# Minibinder mutations against an MgtE intracellular domain-containing protein

The target was the magnesium transporter MgtE intracellular domain-containing protein from Bacilli bacterium.

Target sequence: MDIKKIIPFLDDESLNLLVDKALEGKISESELVYALPFLSQEHITKVYQAIVEKRITFKIEVLLPFMSEALVEDLYSKVINKETDIIDEAVILPFLKPDKIKSMFINYINKL

Starting minibinder sequence: DAIEELIKAMKEEVKRAVELAVREYGFNKIQIKLFLEGAKRNVKDKIRKLSDDPKYDEIIDEMIEEILEEVLSQ

All structures and binding effects here are model predictions, and experiments might show something different.

## Side chains along the two binding helices

In this model, Leu20 to Ser with Ile30 to Val appeared to leave the binder worse at binding the target, so the starting design remained the running best. In the binder's first helix, Leu20 had rested against target Lys59, Glu61 and Val62, while Ile30 in the second helix only grazed target Tyr34. The candidate could not be placed reliably. Losing leucine's nonpolar bulk was a plausible cause, although the mutations were not separated.

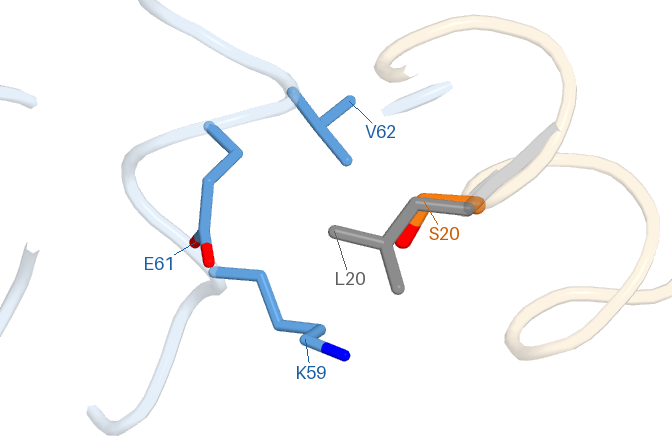
Leu20 to Ser near target Lys59, Glu61 and Val62, with the old side chain gray, the new one orange and target residues blue. Only one of the repeated predictions is pictured each time, with dashes for its possible hydrogen bonds; the text follows the consensus of the predictions, so the two can differ.

Compared with the running best, the binder carrying Leu6 to Ala showed a loss of predicted affinity and was set aside. Leu6, early in the first helix, had lain against target Pro94. With alanine the binding mode became uncertain, suggesting that a methyl group was too short to cover the proline ring.

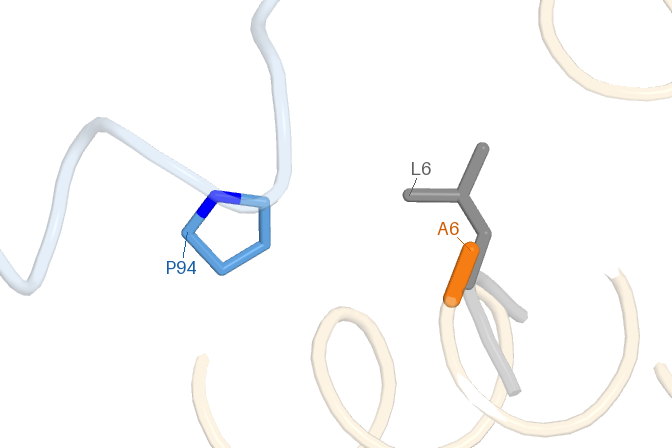
Leu6 to Ala beside target Pro94.

The variant combining Ala17 to Leu and Tyr25 to Phe was severely impaired in predicted binding and was dropped. In the first helix, Ala17 had sat against target Pro65. Tyr25 had contacted target Glu29, Ser30, Val33, Phe58 and Lys59, hydrogen bonding to the Lys59 backbone and, through its own backbone, to Ser30. No dependable complex emerged. Crowding at position 17, removal of the tyrosine hydroxyl, or both could have been responsible.

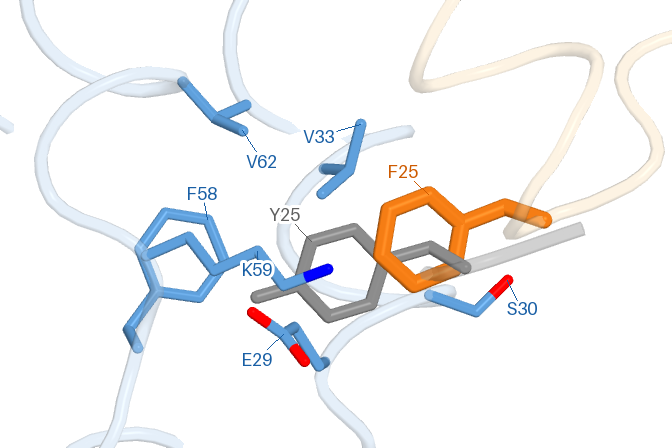
Tyr25 to Phe among target Glu29, Ser30, Val33, Phe58, Lys59 and Val62.

Lys49 to Leu was a loss for modelled binding and was not kept. This second-helix lysine had formed a salt bridge with target Glu69. Leucine cannot pair with a carboxylate, which may explain why the candidate had no well-defined position on the target.

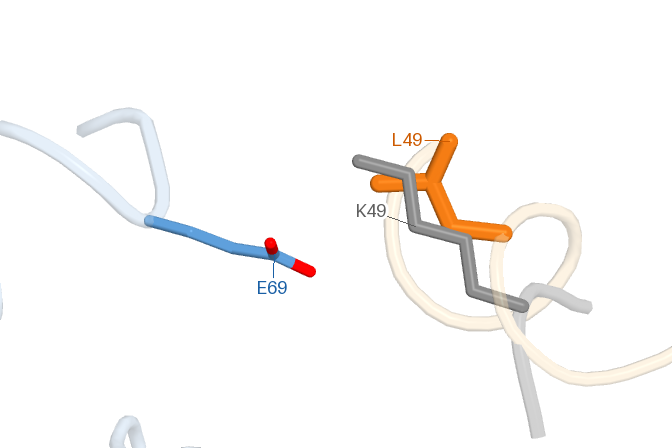
Lys49 to Leu opposite target Glu69.

In the model, Glu24 to Ser appeared to weaken binding, and the glutamate was retained. Near the end of the first helix, it had leaned on target Lys59. The serine variant docked with little certainty, perhaps because a short, neutral side chain offered the lysine neither reach nor complementary charge.

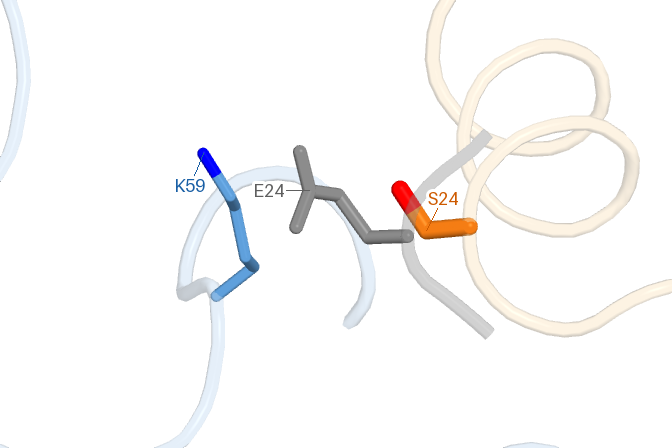
Glu24 to Ser beside target Lys59.

## Surfaces facing the target's prolines

Against the running best, the binder carrying Gln31 to Ser and Gly38 to Ala showed essentially no change in predicted affinity and was not adopted. Both sites lay in the second helix. Ser31 kept glutamine's contact with target Tyr34, and Ala38 settled against target Pro37 and Phe66, which glycine had only brushed. Binder Gly26 gained a backbone hydrogen bond to Tyr34, but binder Arg41 lost its bond to the Pro37 backbone. These and other shifts may have cancelled out.

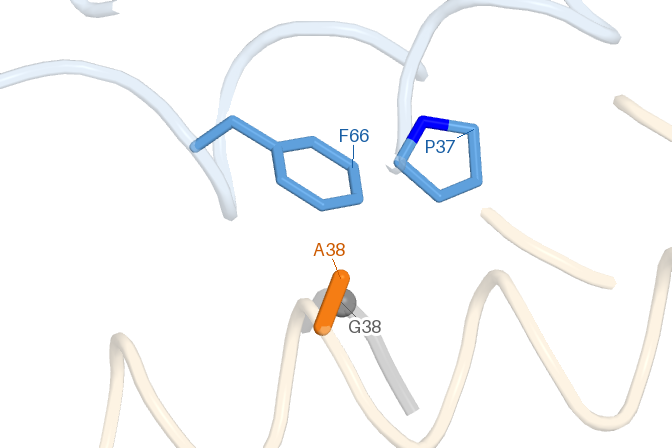
Gly38 to Ala next to target Pro37 and Phe66.

Predicted binding was impaired in the variant with Met10 to Tyr and Ala39 to Val, and neither mutation was kept. Met10 in the first helix had covered target Pro94 and Phe95, while Ala39 in the second had lightly touched target Pro65 and Phe66. The new arrangement was unresolved. Either a rigid ring replacing flexible methionine or a branched residue replacing alanine might have spoiled the fit.

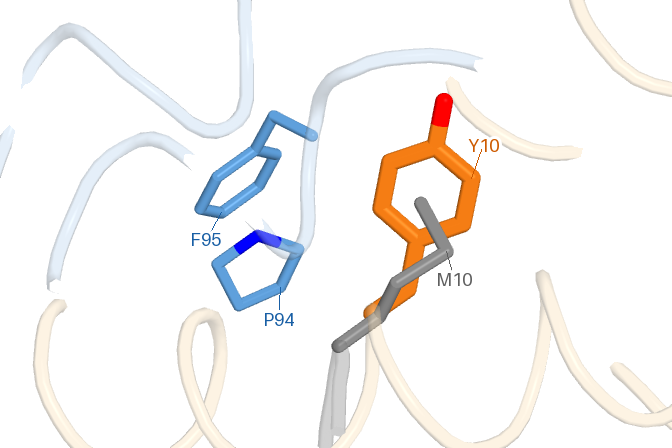
Met10 to Tyr facing target Pro94 and Phe95.

Ala9 to Ile together with Lys46 to Arg was a computed loss for binding and was discarded. Ala9 in the first helix had met target Pro94, and Lys46 in the second had hydrogen bonded to the backbone of target Met67. Both replacements were bulkier and may have been hard to accommodate, but without a trustworthy structure neither could be singled out.

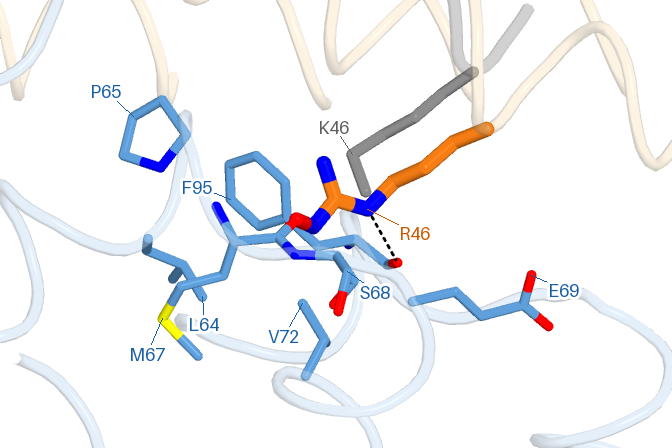
Lys46 to Arg near target Pro65, Met67, Glu69 and Phe95.

In this model, Ala9 to Asp alone appeared to make the binder worse at binding, so alanine stayed. Its methyl group had touched target Pro94, whereas the aspartate variant had no reliable placement. A charge against a nonpolar ring is usually costly, and the isoleucine result was also compatible with a preference for something small here.

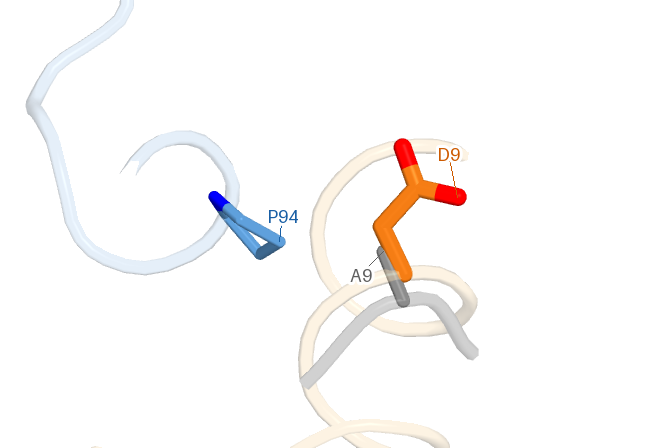
Ala9 to Asp beside target Pro94.

Relative to the running best, the binder carrying Asn42 to Ser showed a gain in predicted affinity and became the new running best. Asn42 in the second helix had hydrogen bonded to the backbone of target Pro65 and contacted target Phe66. Serine kept the bond but gave up the Phe66 contact. The contacts alone did not explain the gain, although a smaller donor may have reached the backbone with less strain.

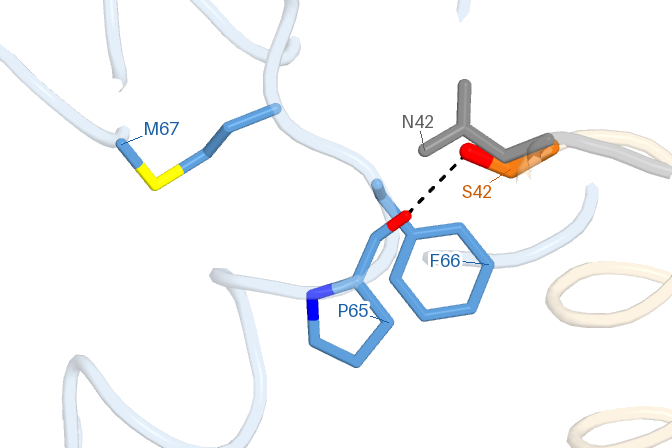
Asn42 to Ser near target Pro65, Phe66 and Met67.

Modelled binding was improved in the variant with Leu6 to Arg and Phe27 to Leu, and both were carried forward with Ser42. Where Leu6 had simply lain against target Pro94, arginine hydrogen bonded to the backbones of target Pro94 and Leu96 and reached Pro98. In the binder's loop, Leu27 preserved phenylalanine's contact with target Val33. Arginine's long reach and affinity for carbonyl groups offered a possible explanation, but its contribution was not isolated.

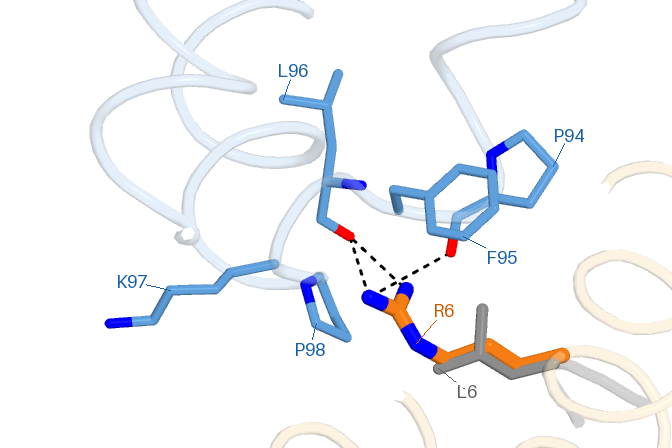
Leu6 to Arg alongside target Pro94, Phe95, Leu96, Lys97 and Pro98.

Ala17 to Leu paired with Ala39 to Gly was a large loss for predicted binding, and the running best stood. Both binder alanines had been near target Pro65, with Ala17 in firmer contact, and the candidate lacked a credible bound arrangement. Leu17 had now appeared in two heavy losses, which suggested crowding, although glycine could also have destabilized the second helix.

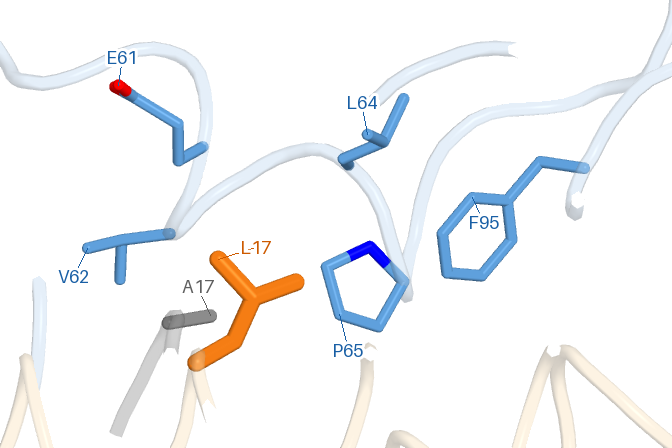
Ala17 to Leu near target Glu61, Val62, Pro65 and Phe95.

## The target surface from Glu29 to Phe66

In the model, Tyr25 to Phe with Ser42 to Gly appeared to reduce binding, and both were dropped. Phe25 still touched target Glu29, Ser30 and Val33, but lost Phe58, Lys59 and the hydrogen bonds tyrosine had made. Gly42 merely skimmed target Pro65, without serine's bond to its backbone. Either loss of anchoring could have mattered.

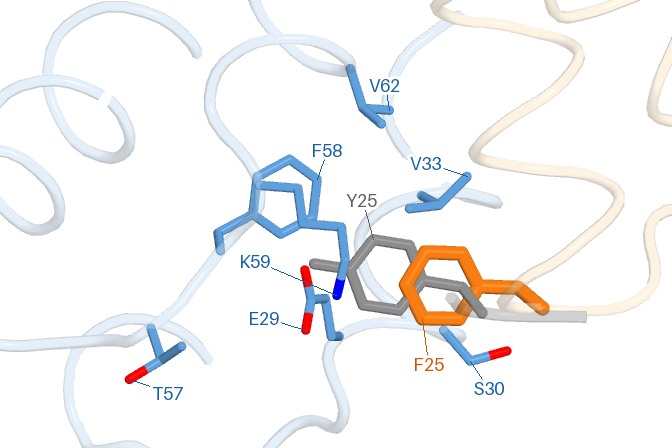
Tyr25 to Phe near target Glu29, Ser30, Val33, Phe58 and Lys59.

Compared with the running best, the binder carrying Ala21 to Gln and Ala39 to Ser showed a steep loss of predicted affinity and was not retained. Ala21 in the first helix had abutted target Val62, and Ala39 had sat at the fringe of target Pro65 and Phe66. The complex could not be modelled with confidence. Both mutations brought polar groups toward nonpolar surface, and glutamine may also have lacked room.

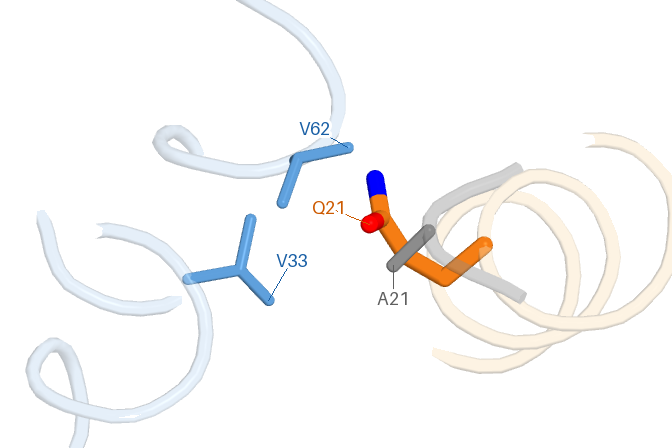
Ala21 to Gln near target Val33 and Val62, with the variant laid onto the earlier design's pose.

The variant with Val14 to Pro and Arg41 to Phe was strongly impaired in computed binding and was abandoned. Pro14 kept only a trace of valine's contact with target Pro65. Phe41 made no lasting contact, whereas arginine had hydrogen bonded to the backbone of target Pro37. Binder Arg6 also lost its bond to target Pro94 and its contact with Pro98, possibly because proline distorted the first helix.

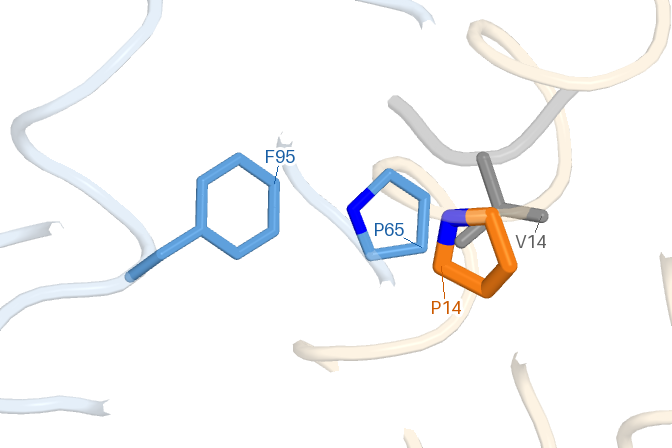
Val14 to Pro near target Pro65 and Phe95.

Tyr25 to Phe combined with Leu34 to Ile was a predicted loss for binding and was not adopted. In the second helix, Ile34 kept leucine's contact with target Phe38 and added Pro37. Phe25 again lost its hydrogen bonds and its hold on target Phe58 and Lys59. That recurring pattern made position 25 the likelier cause, although it was never changed alone.

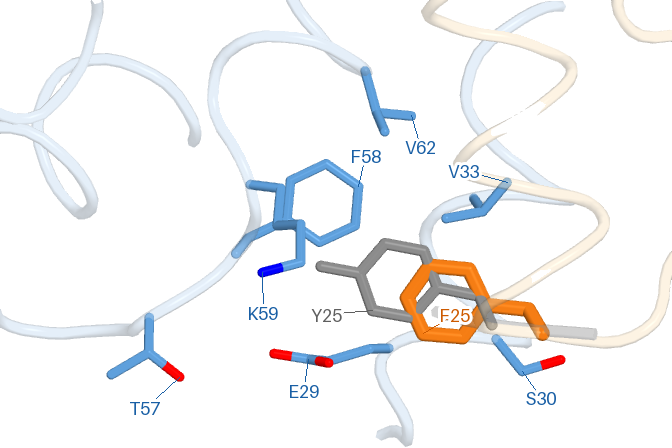
Tyr25 to Phe with target Glu29, Ser30, Val33, Thr57, Phe58 and Lys59.

In this model, Leu20 to Met with Tyr25 to Met appeared to leave binding no better or worse, so the running best was unchanged. Met20 matched leucine's contacts. Met25 lacked the hydrogen bond to target Lys59, but still touched Phe58 and Lys59, kept its backbone bond to Ser30 and added Val62. Binder Glu24 gained a salt bridge with Lys59, and binder Asn28 a hydrogen bond to target Tyr34. The tyrosine hydroxyl thus seemed dispensable when neighboring contacts were preserved or added.

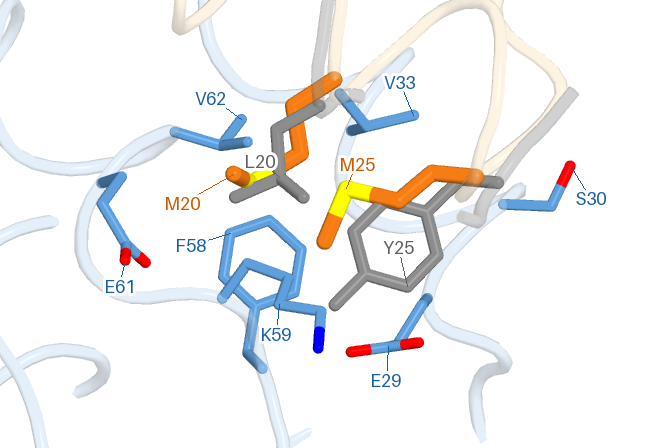
Tyr25 to Met and Leu20 to Met near target Val33, Phe58, Lys59, Glu61 and Val62.

## The nonpolar center and its rim

Against the running best, the binder carrying Phe35 to Arg showed a large loss of predicted affinity, and phenylalanine was retained. From the second helix, its ring had nestled against target Val62 and Phe66. With arginine no convincing complex formed, probably because a charged group had replaced an aromatic ring on a hydrophobic patch.

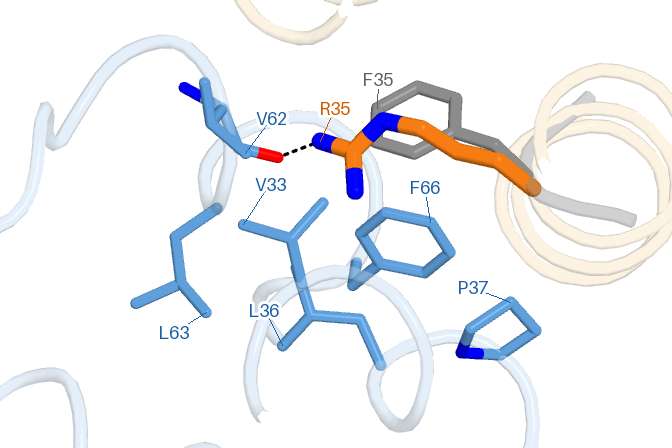
Phe35 to Arg among target Val33, Pro37, Val62 and Phe66.

Predicted binding was greatly improved in the variant with Glu13 to Gly and Lys29 to Glu, which became the running best. Glu13 in the first helix had contacted target Val91 and Phe95, while glycine only brushed Phe95. Binder position 29, in the second helix, had no persistent target contact before or after. Binder Arg16 gained a salt bridge with target Glu61. Removing a carboxylate from nonpolar surface may have helped, and may have freed Arg16, but the two mutations were not tested apart.

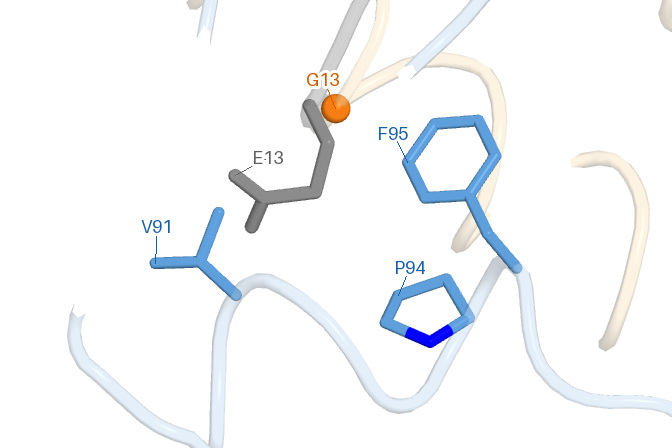
Glu13 to Gly near target Val91, Pro94 and Phe95.

## The resulting interface

The best design overall carried Leu6 to Arg, Glu13 to Gly, Phe27 to Leu, Lys29 to Glu and Asn42 to Ser. It was predicted to bind far better than the starting design, with a confidently modelled interface.

Final minibinder sequence: DAIEERIKAMKEGVKRAVELAVREYGLNEIQIKLFLEGAKRSVKDKIRKLSDDPKYDEIIDEMIEEILEEVLSQ

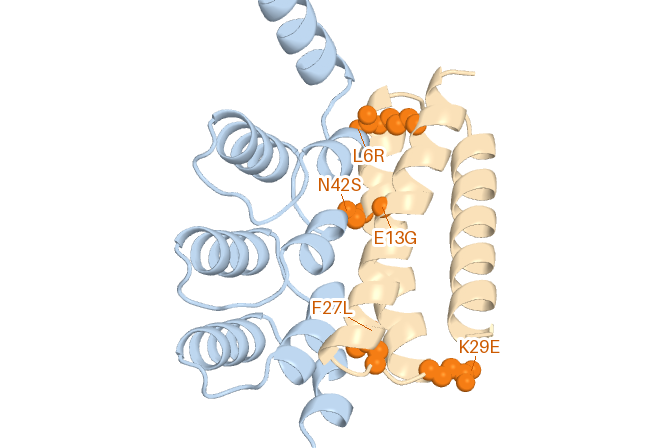
The whole final complex, with the target pale blue, the binder pale orange and side chains that differ from the start as orange spheres.

The predictions favored a nonpolar center, with binder Phe35 against target Val33, Val62 and Phe66, leucine or methionine at binder position 20, and Met10 over target Pro94 and Phe95. They favored small residues at binder positions 9, 17, 21 and 39, although most of that evidence came from paired mutations. Position 25 appeared to need a side chain that reached target Phe58 and Lys59, as tyrosine and methionine did.

Around this center, the favored design bonded to the target backbone through Arg6 at Leu96, Arg41 at Pro37, Ser42 at Pro65 and Lys46 at Met67. Binder Lys49 and Arg16 paired with target Glu69 and Glu61, respectively, and binder Glu24 lay against target Lys59. The predictions argued against charge at binder positions 9 and 35, shortening positions 6 and 24, and a nonpolar residue at 49. Less directly, they disfavored phenylalanine at 25, proline at 14 and glutamate at 13.